# Substitutions in a nanobody against a putative quinol monooxygenase

The starting design is a nanobody (VHH) that sits against helices and loops of a putative quinol monooxygenase from Plasticicumulans sp. Every structure here is predicted, and every binding outcome is computed from those structures rather than measured.

Target sequence: MLTVIARIEARPEFAACLKQAMLALLAPTRAEPGCLAYELLESSDDPALIFFHERWADRDALEAHWQSAHLLAYRDATKGWIDRRELTVLRPVEP

Starting nanobody: QVQLQESGGGLEQPGGSLRLSCATSGVIVRNYLVGWYRQAPGKQRELVATFSRLGIAGYADFVEGRFTISRDNAKNTVYLQMNGLRPEDTAVYYCHADDPLYEDSEDDEYWGQGTQVTVSS

Folding the sequences together gives this model.
């Protein structure tokens, strides 16, 4: 099981249209094999600071997601609206 | 060699309209994320509108529904239809085409020379 946290700093003047595109990702991503959770979150204090919080069954599912048509279309559309993006892939600490 | 050539700028009154064109050569414009930036004297260049390879448009919030970006693949040309012009829209407008790869940011950005839009106060 993998957890992904994507931290996105939007260009402020594009934050609203970016969030519309991000919302459109939710349904197709949640339907992917191995998608266990896919949440869109925003900072309560800064509407231009946005997060995805995701859980994936395994690395194969996550890598299939990164090649999905809907994600590639989203990244193509939104590239110019994002100032900074940081992605962290995490796994549970095992005893 | 890649060239982006803007035209259609000019002097307009408040509430007026202009249509900017960006003729491109040396690239197939459909394969690029394209957009319009503007820069007023003494200000930073700011993104106005984008048009993705798959035809998704985005606009800065200050546009407030007044502008429309479009692309004509057959003419290899990008447009910005500007309606409801305001004195604040006075700037040099630049056409921009960006690398289709998300990770590689340094190299395949192309800029036009700019076209002046002036809206009288």
């Amino acid at each position: 099981m993998l957890t992904v946290i994507a931290r996105i700093e939007a260009r402020p003047e594009f934050a609203a249209c970016l969030k519309q595109a991000m919302l459109a990702l939710l349904a197709p991503t949640r339907a992917e094999p191995g998608c266990l959770a896919y949440e869109l979150l925003e900072s309560s204090d800064d509407p231009a600071l946005i997060f995805f919080h995701e859980r994936w069954a395994d690395r194969d599912a996550l890598e299939a997601h990164w090649q999905s048509a809907h994600l590639l279309a989203y990244r193509d559309a939104t590239k110019g609206w994002i100032d900074r993006r940081e992605l962290t892939v995490l796994r549970p600490v095992e005893p | 060699q890649v060239q982006l050539q803007e035209s259609g700028g000019g002097l307009e009154q408040p509430g007026g309209s202009l249509r900017l064109s960006c003729a491109t050569s040396g690239v197939i414009v459909r394969n690029y994320l394209v957009g319009w930036y503007r820069q007023a004297p003494g200000k930073q260049r700011e993104l106005v509108a984008t048009f993705s390879r798959l035809g998704i448009a985005g606009y800065a919030d200050f546009v407030e529904g007044r502008f429309t970006i479009s692309r004509d693949n057959a003419k290899n040309t990008v447009y910005l239809q500007m309606n409801g012009l305001r004195p604040e829209d006075t700037a040099v407008y630049y056409c921009h085409a960006d690398d289709p790869l998300y990770e590689d940011s340094e190299d395949d950005e192309y800029w036009g020379q700019g076209t002046q839009v002036t809206v009288s106060s």

Numbering runs sequentially along each chain, not by an antibody scheme. Target residues are always marked as such, and all others belong to the nanobody.

In CDR2, T50 hydrogen-bonds to target W81, R53 forms a salt bridge with target D76, and S52, L54 and I56 cover target A73, D76 and A77. Target K79 meets L33 of CDR1 and two CDR3 residues: D98 through a salt bridge and D99 through a backbone hydrogen bond. Framework residues L47, A60 and D61 lie along the target loop carrying R11, E13 and F14.

Each variant is made from, and compared with, the baseline, meaning the best design so far.

## D104E

Q: What does D104E do in CDR3?

A: Computed binding stays about the same. Glutamate keeps the negative charge and adds a little reach, but neither residue makes lasting contact with the target. D104 stays.

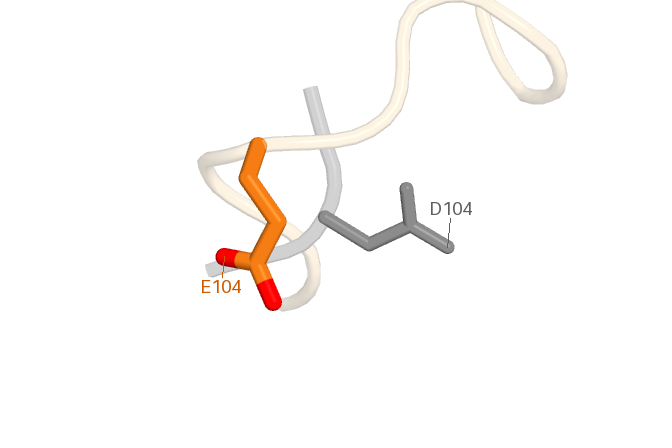
D104E is shown with the old side chain gray and the new one orange; target residues, blue in other close-ups, are too distant to be drawn. Throughout, dashed lines are the polar contacts of just the one model drawn; the description keeps to bonds found in a majority of the models.

## A57S

Q: How does A57S, which adds a hydroxyl in CDR2, fare?

A: The variant is predicted to bind much as before. Alanine and serine both only graze target W81, and the hydroxyl gains no hydrogen bond to the target. The baseline keeps A57.

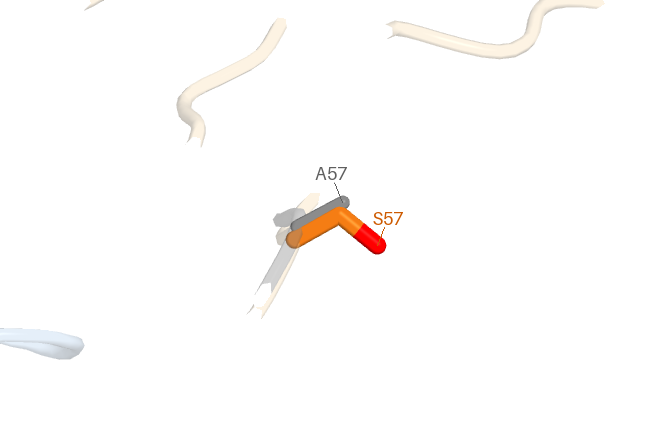
A57S is shown with no target residue near enough to draw.

## Y102K

Q: What follows from Y102K in CDR3?

A: Computed binding holds level. Tyrosine brushes target K79, whereas lysine makes a backbone hydrogen bond to it. A new bond need not bring a net gain, and the substitution is not kept.

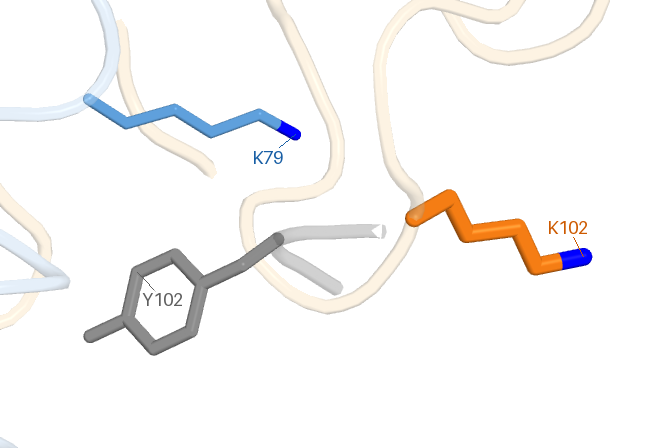
Y102K is shown beside target K79, with the old binder laid onto the new pose.

## D98H and L101K

Q: What happens when CDR3 takes D98H and L101K together?

A: Computed binding goes down, and both are dropped. H98 rests against target K79 without the aspartate's salt bridge, while position 101 has no stable contact either way. D107 picks up a salt bridge to target K79, but D99 loses its backbone hydrogen bond there. Disturbing this lysine's partners is a plausible cause, though neither substitution is tested alone.

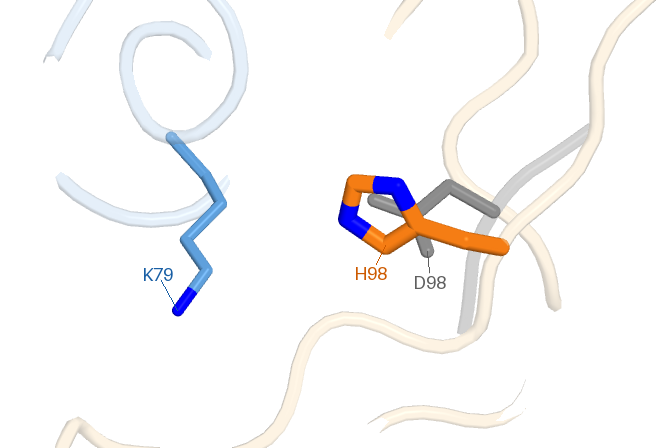
D98H is shown with target K79.

## S52Y

Q: How does the design respond to S52Y in CDR2?

A: It is predicted to bind far more weakly. Serine lies against target D76 and A77, and with tyrosine the nanobody can no longer be placed reliably. There is probably no room for a ring so close to the helix. S52 stays.

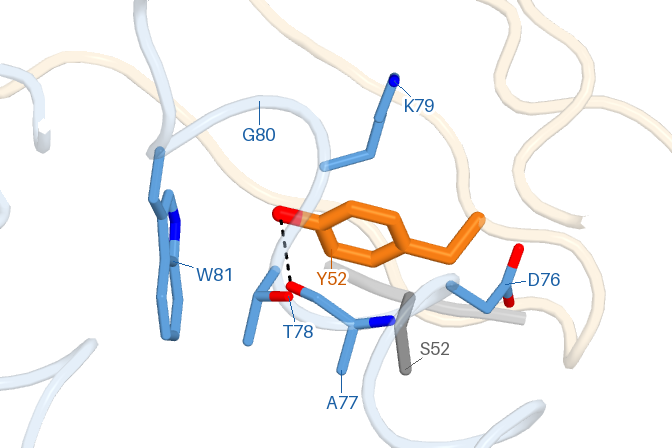
S52Y is shown with the target stretch from D76 to W81.

## Y59P

Q: What is the effect of Y59P at the end of CDR2?

A: Computed binding goes down sharply, so Y59 remains. The tyrosine only skims target E13, F14 and C17, yet the proline variant has no dependable docking position. Such light contacts do not explain the loss; the tyrosine may instead support the nanobody's own structure.

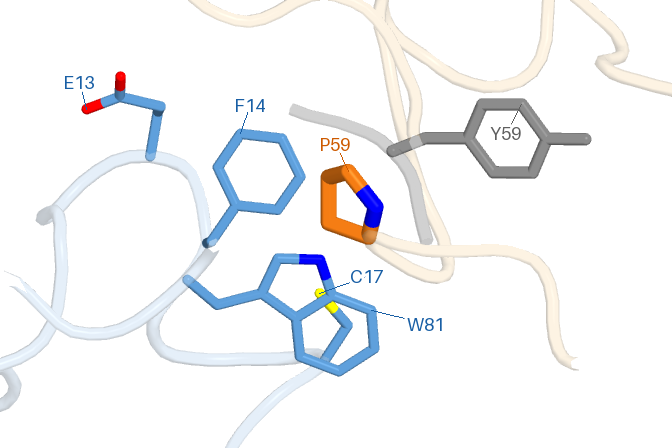
Y59P is laid onto the earlier design's pose, with target E13, F14, C17 and W81.

## S52K and I56L

Q: What comes of pairing S52K with I56L in CDR2?

A: This variant is predicted to bind much more weakly and is set aside. In the baseline, S52 touches target D76 and both residues touch target A77; afterwards, the arrangement of the complex is uncertain. Crowding by the long lysine would fit the S52Y result, but I56L may contribute.

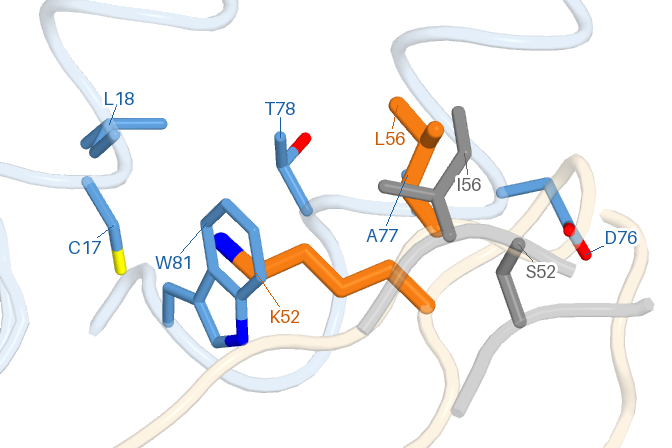
S52K and I56L are laid onto the earlier design's pose, with target residues including D76, A77 and W81.

## D99S

Q: Where does D99S in CDR3 take the design?

A: Computed binding goes up, and D99S enters the baseline. Serine preserves the backbone hydrogen bond to target K79, and L54 now also leans on target D76. That bond evidently needs no acidic side chain, and a smaller, neutral one may let the loops settle more closely.

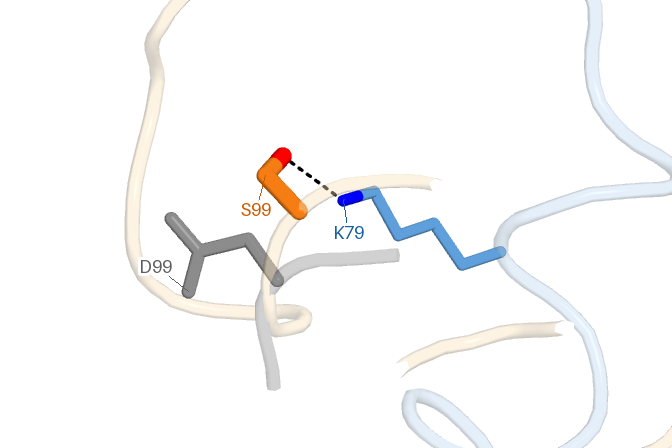
D99S is shown next to target K79.

## I56Y

Q: What does an aromatic ring in CDR2, through I56Y, change?

A: There is little change in computed binding. Tyrosine lies on target A77 as isoleucine does, while L54 loses its contact with target A73. The position appears to have room for a ring, but the baseline is unchanged.

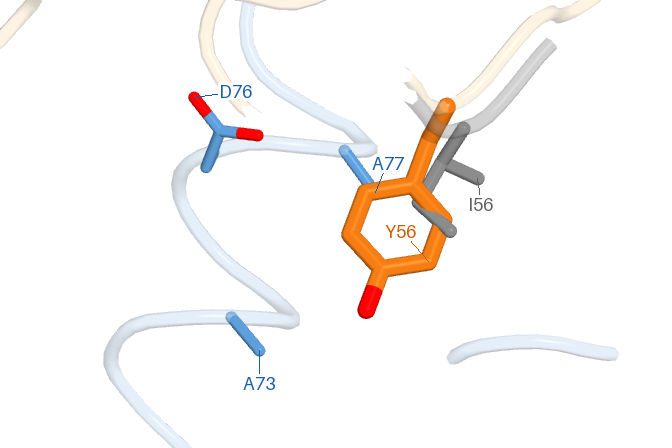
I56Y is shown with target A73, D76 and A77.

## Y59W and P100E

Q: How do Y59W in CDR2 and P100E in CDR3 fare together?

A: Computed binding goes down steeply, and neither is kept. Position 59 still only grazes target E13, F14 and C17, as position 100 does target K79, so the contacts offer no explanation. The larger ring or the loss of proline's rigidity could alter loop shape.

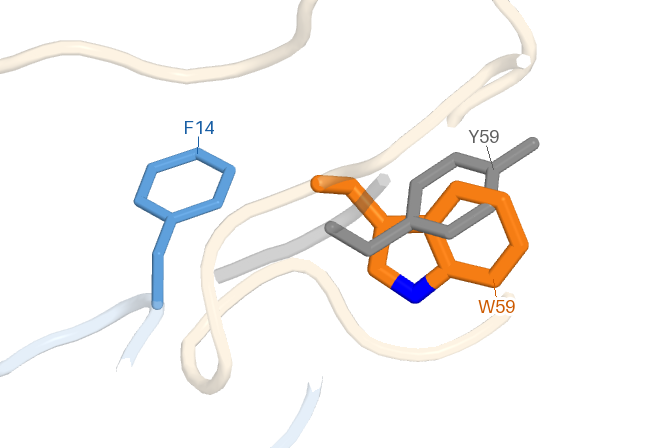
Y59W is shown near target F14.

## R53N

Q: What results from R53N in CDR2?

A: The nanobody is predicted to bind more weakly. Arginine makes a backbone hydrogen bond to target D76, which asparagine hardly reaches. Losing that bond, along with a positive charge near the acidic residue, probably accounts for the decline. R53 stays.

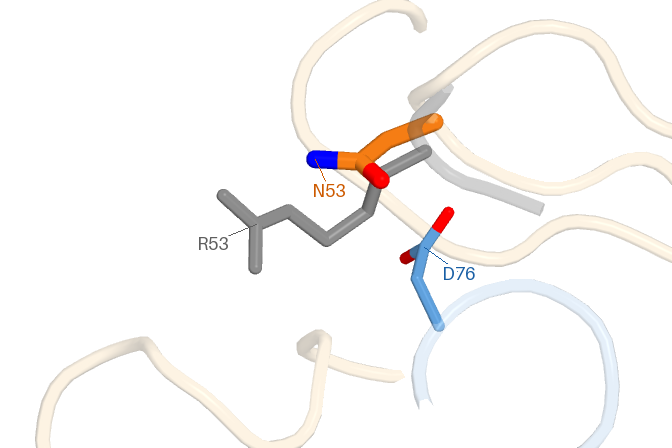
R53N is shown with target D76.

## S99W

Q: What happens with S99W in CDR3?

A: Computed binding goes down, so serine stays. The backbone hydrogen bond to target K79 survives, but contacts shift elsewhere. S52 gains packing against target A77, and R53 against target D76. Meanwhile Y37 loses a hydrogen bond to target R11, and L54 loses both its packing and its backbone hydrogen bond with target D76. The bulky ring may nudge the whole nanobody.

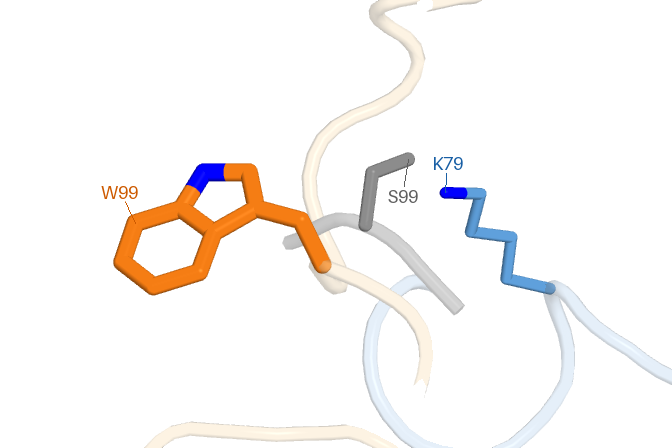
S99W is shown beside target K79.

## S99M

Q: And what of S99M, with its flexible side chain?

A: It too is predicted to bind more weakly than the baseline, and is dropped. The backbone hydrogen bond to target K79 persists, so the contacts leave the result unexplained. A preference for a small residue would fit the substitutions seen here.

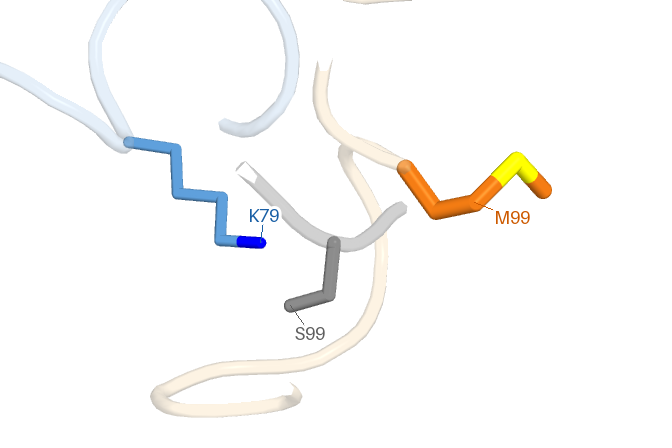
S99M is shown with target K79.

## Y102W

Q: How does Y102W, which enlarges a CDR3 ring, turn out?

A: The variant is predicted to bind more tightly and becomes the baseline. Tyrosine at this stage rests on target R75, whereas tryptophan lies against target K79, I82 and R85. Its broad face probably suits the isoleucine and the hydrocarbon stems of the two basic residues. The gain comes although L54 loses contact with target A73.

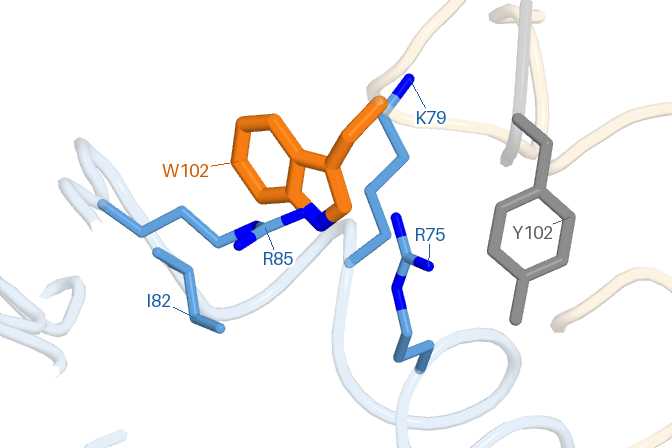
Y102W is shown with target R75, K79, I82 and R85, with the old binder laid onto the new pose.

## S99F

Q: With W102 in place, what does S99F do?

A: Computed binding goes down a long way, and S99 is retained. The backbone hydrogen bond to target K79 gives way to a glancing contact. Y37 loses its hydrogen bond to target R11, T50 its packing on target W81, and L54 its packing on target D76. New contacts of R53, L54 and W102, with target D76, A73 and L72 respectively, do not compensate. Bulk here again seems to unsettle distant contacts.

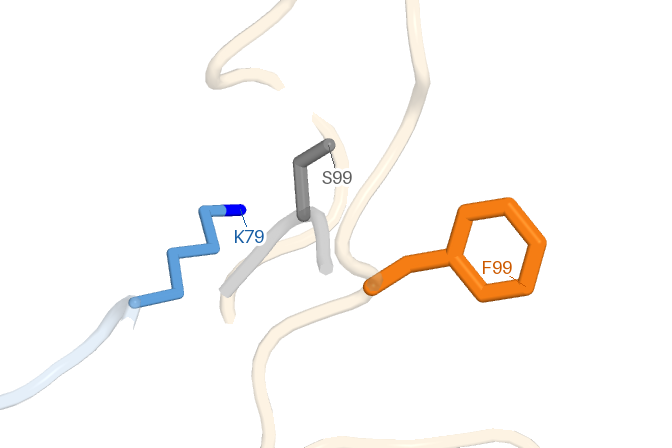
S99F is shown next to target K79.

## S52I and Y59S

Q: What is the outcome of S52I with Y59S in CDR2?

A: The design is predicted to bind far more weakly, and both are discarded. In the baseline, S52 touches and hydrogen-bonds to target D76, while Y59 skims target E13, F14 and C17. The variant has no trustworthy placement. Isoleucine adds bulk and removes a hydroxyl, but losing the tyrosine ring could matter too.

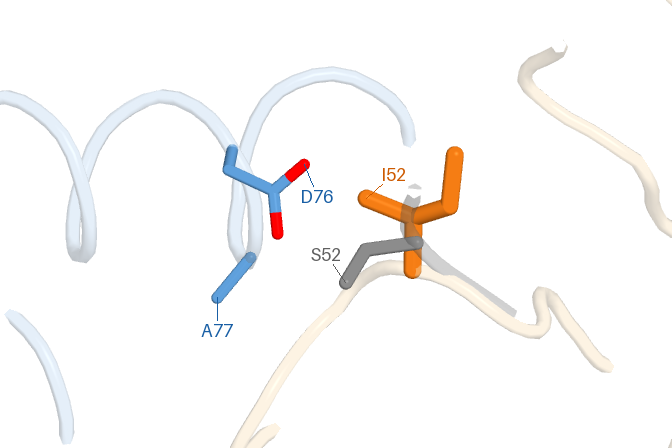
S52I is laid onto the earlier design's pose, with target D76 and A77.

## I56Y and L101T

Q: What do I56Y in CDR2 and L101T in CDR3 do together?

A: Computed binding goes up, and both join the baseline. Position 56 still rests on target A77, and position 101 still only brushes target K79. The one new feature, D61 lying near the like charge of target E13, does not explain a gain. I56Y alone makes little difference on an earlier baseline and L101T is never tried alone, so neither can take the credit.

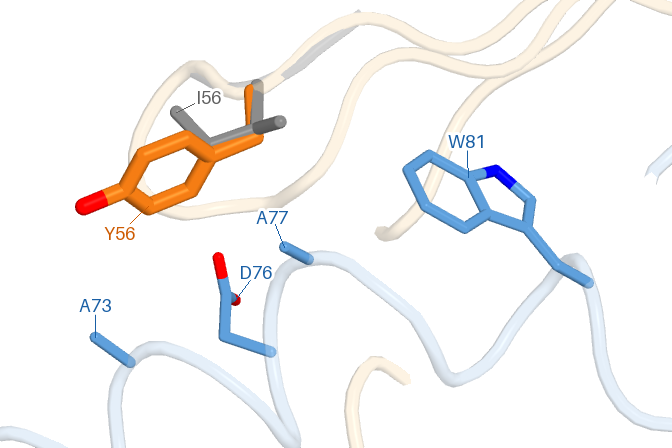
I56Y is shown with target A73, D76, A77 and W81.

## T50M and D98Q

Q: How does the design take T50M in CDR2 with D98Q in CDR3?

A: Computed binding goes down heavily, and the baseline stands. T50 hydrogen-bonds to and lies against target W81, and D98 pairs with target K79; the variant settles into no convincing orientation. Methionine lacks the hydroxyl and glutamine lacks the charge, so either loss, or both, could be responsible.

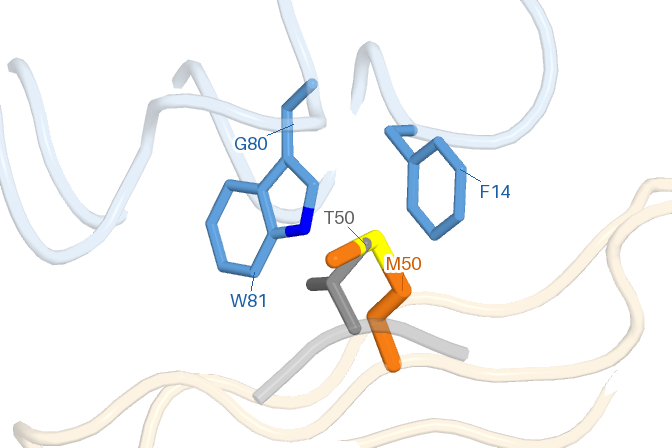
T50M is shown with target F14, G80 and W81.

## L33M

Q: What does L33M do in CDR1?

A: The variant is predicted to bind much more weakly, so L33 stays. Methionine keeps the contact with target K79 and also reaches target G80, so no lost contact explains the result. Branched leucine may simply fit better than a longer, more flexible chain.

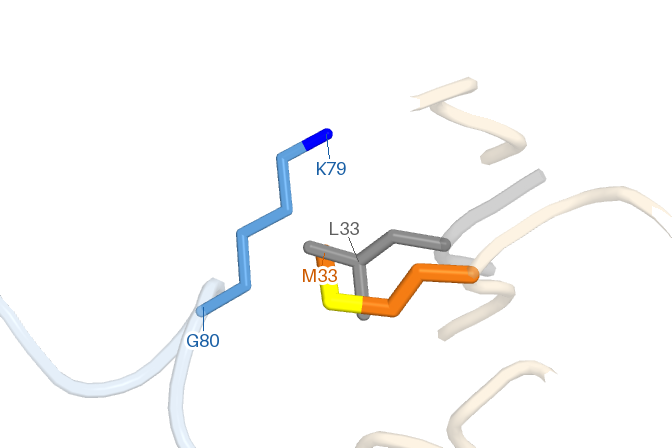
L33M is shown with target K79 and G80.

## The final design

The best design carries I56Y, D99S, L101T and Y102W. It is predicted to bind far more tightly than the start, with a confidently modelled interface.

Final nanobody: QVQLQESGGGLEQPGGSLRLSCATSGVIVRNYLVGWYRQAPGKQRELVATFSRLGYAGYADFVEGRFTISRDNAKNTVYLQMNGLRPEDTAVYYCHADSPTWEDSEDDEYWGQGTQVTVSS

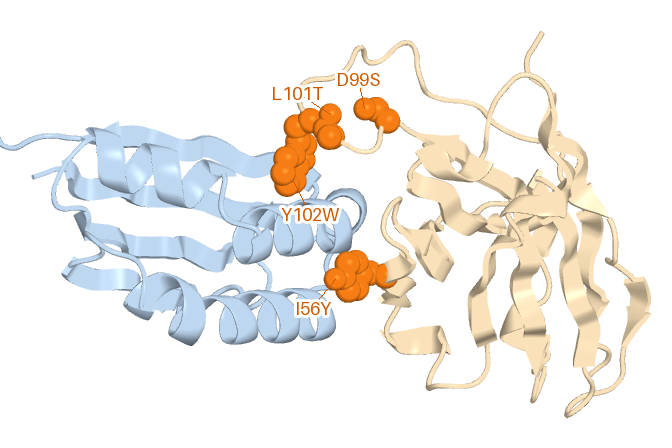
The final complex is shown with the target pale blue, the binder pale orange, and the side chains from I56Y, D99S, L101T and Y102W as orange spheres.

## What this target wants from a binder

The predictions favor surrounding target K79 with leucine at 33, an acidic residue at 98 and a small, neutral one at 99. A broad aromatic side chain at 102 extends that patch to target I82 and R85, while E103 forms a salt bridge with target R75.

Around target D76, they favor a small serine at 52 and arginine at 53, with L54 alongside. T50 supplies a hydrogen bond to target W81, and position 56 accepts isoleucine or tyrosine over target A77. Framework residues Y37, L47, A60, D61 and F62 meet target R11, E13 and F14, though no substitution tests them.

The predictions argue against bulk at 52 or 99, methionine at 33, asparagine at 53 and proline at 59. Other replacements of Y59, and those of T50, D98 and P100, also call for caution, although they are tried only in pairs.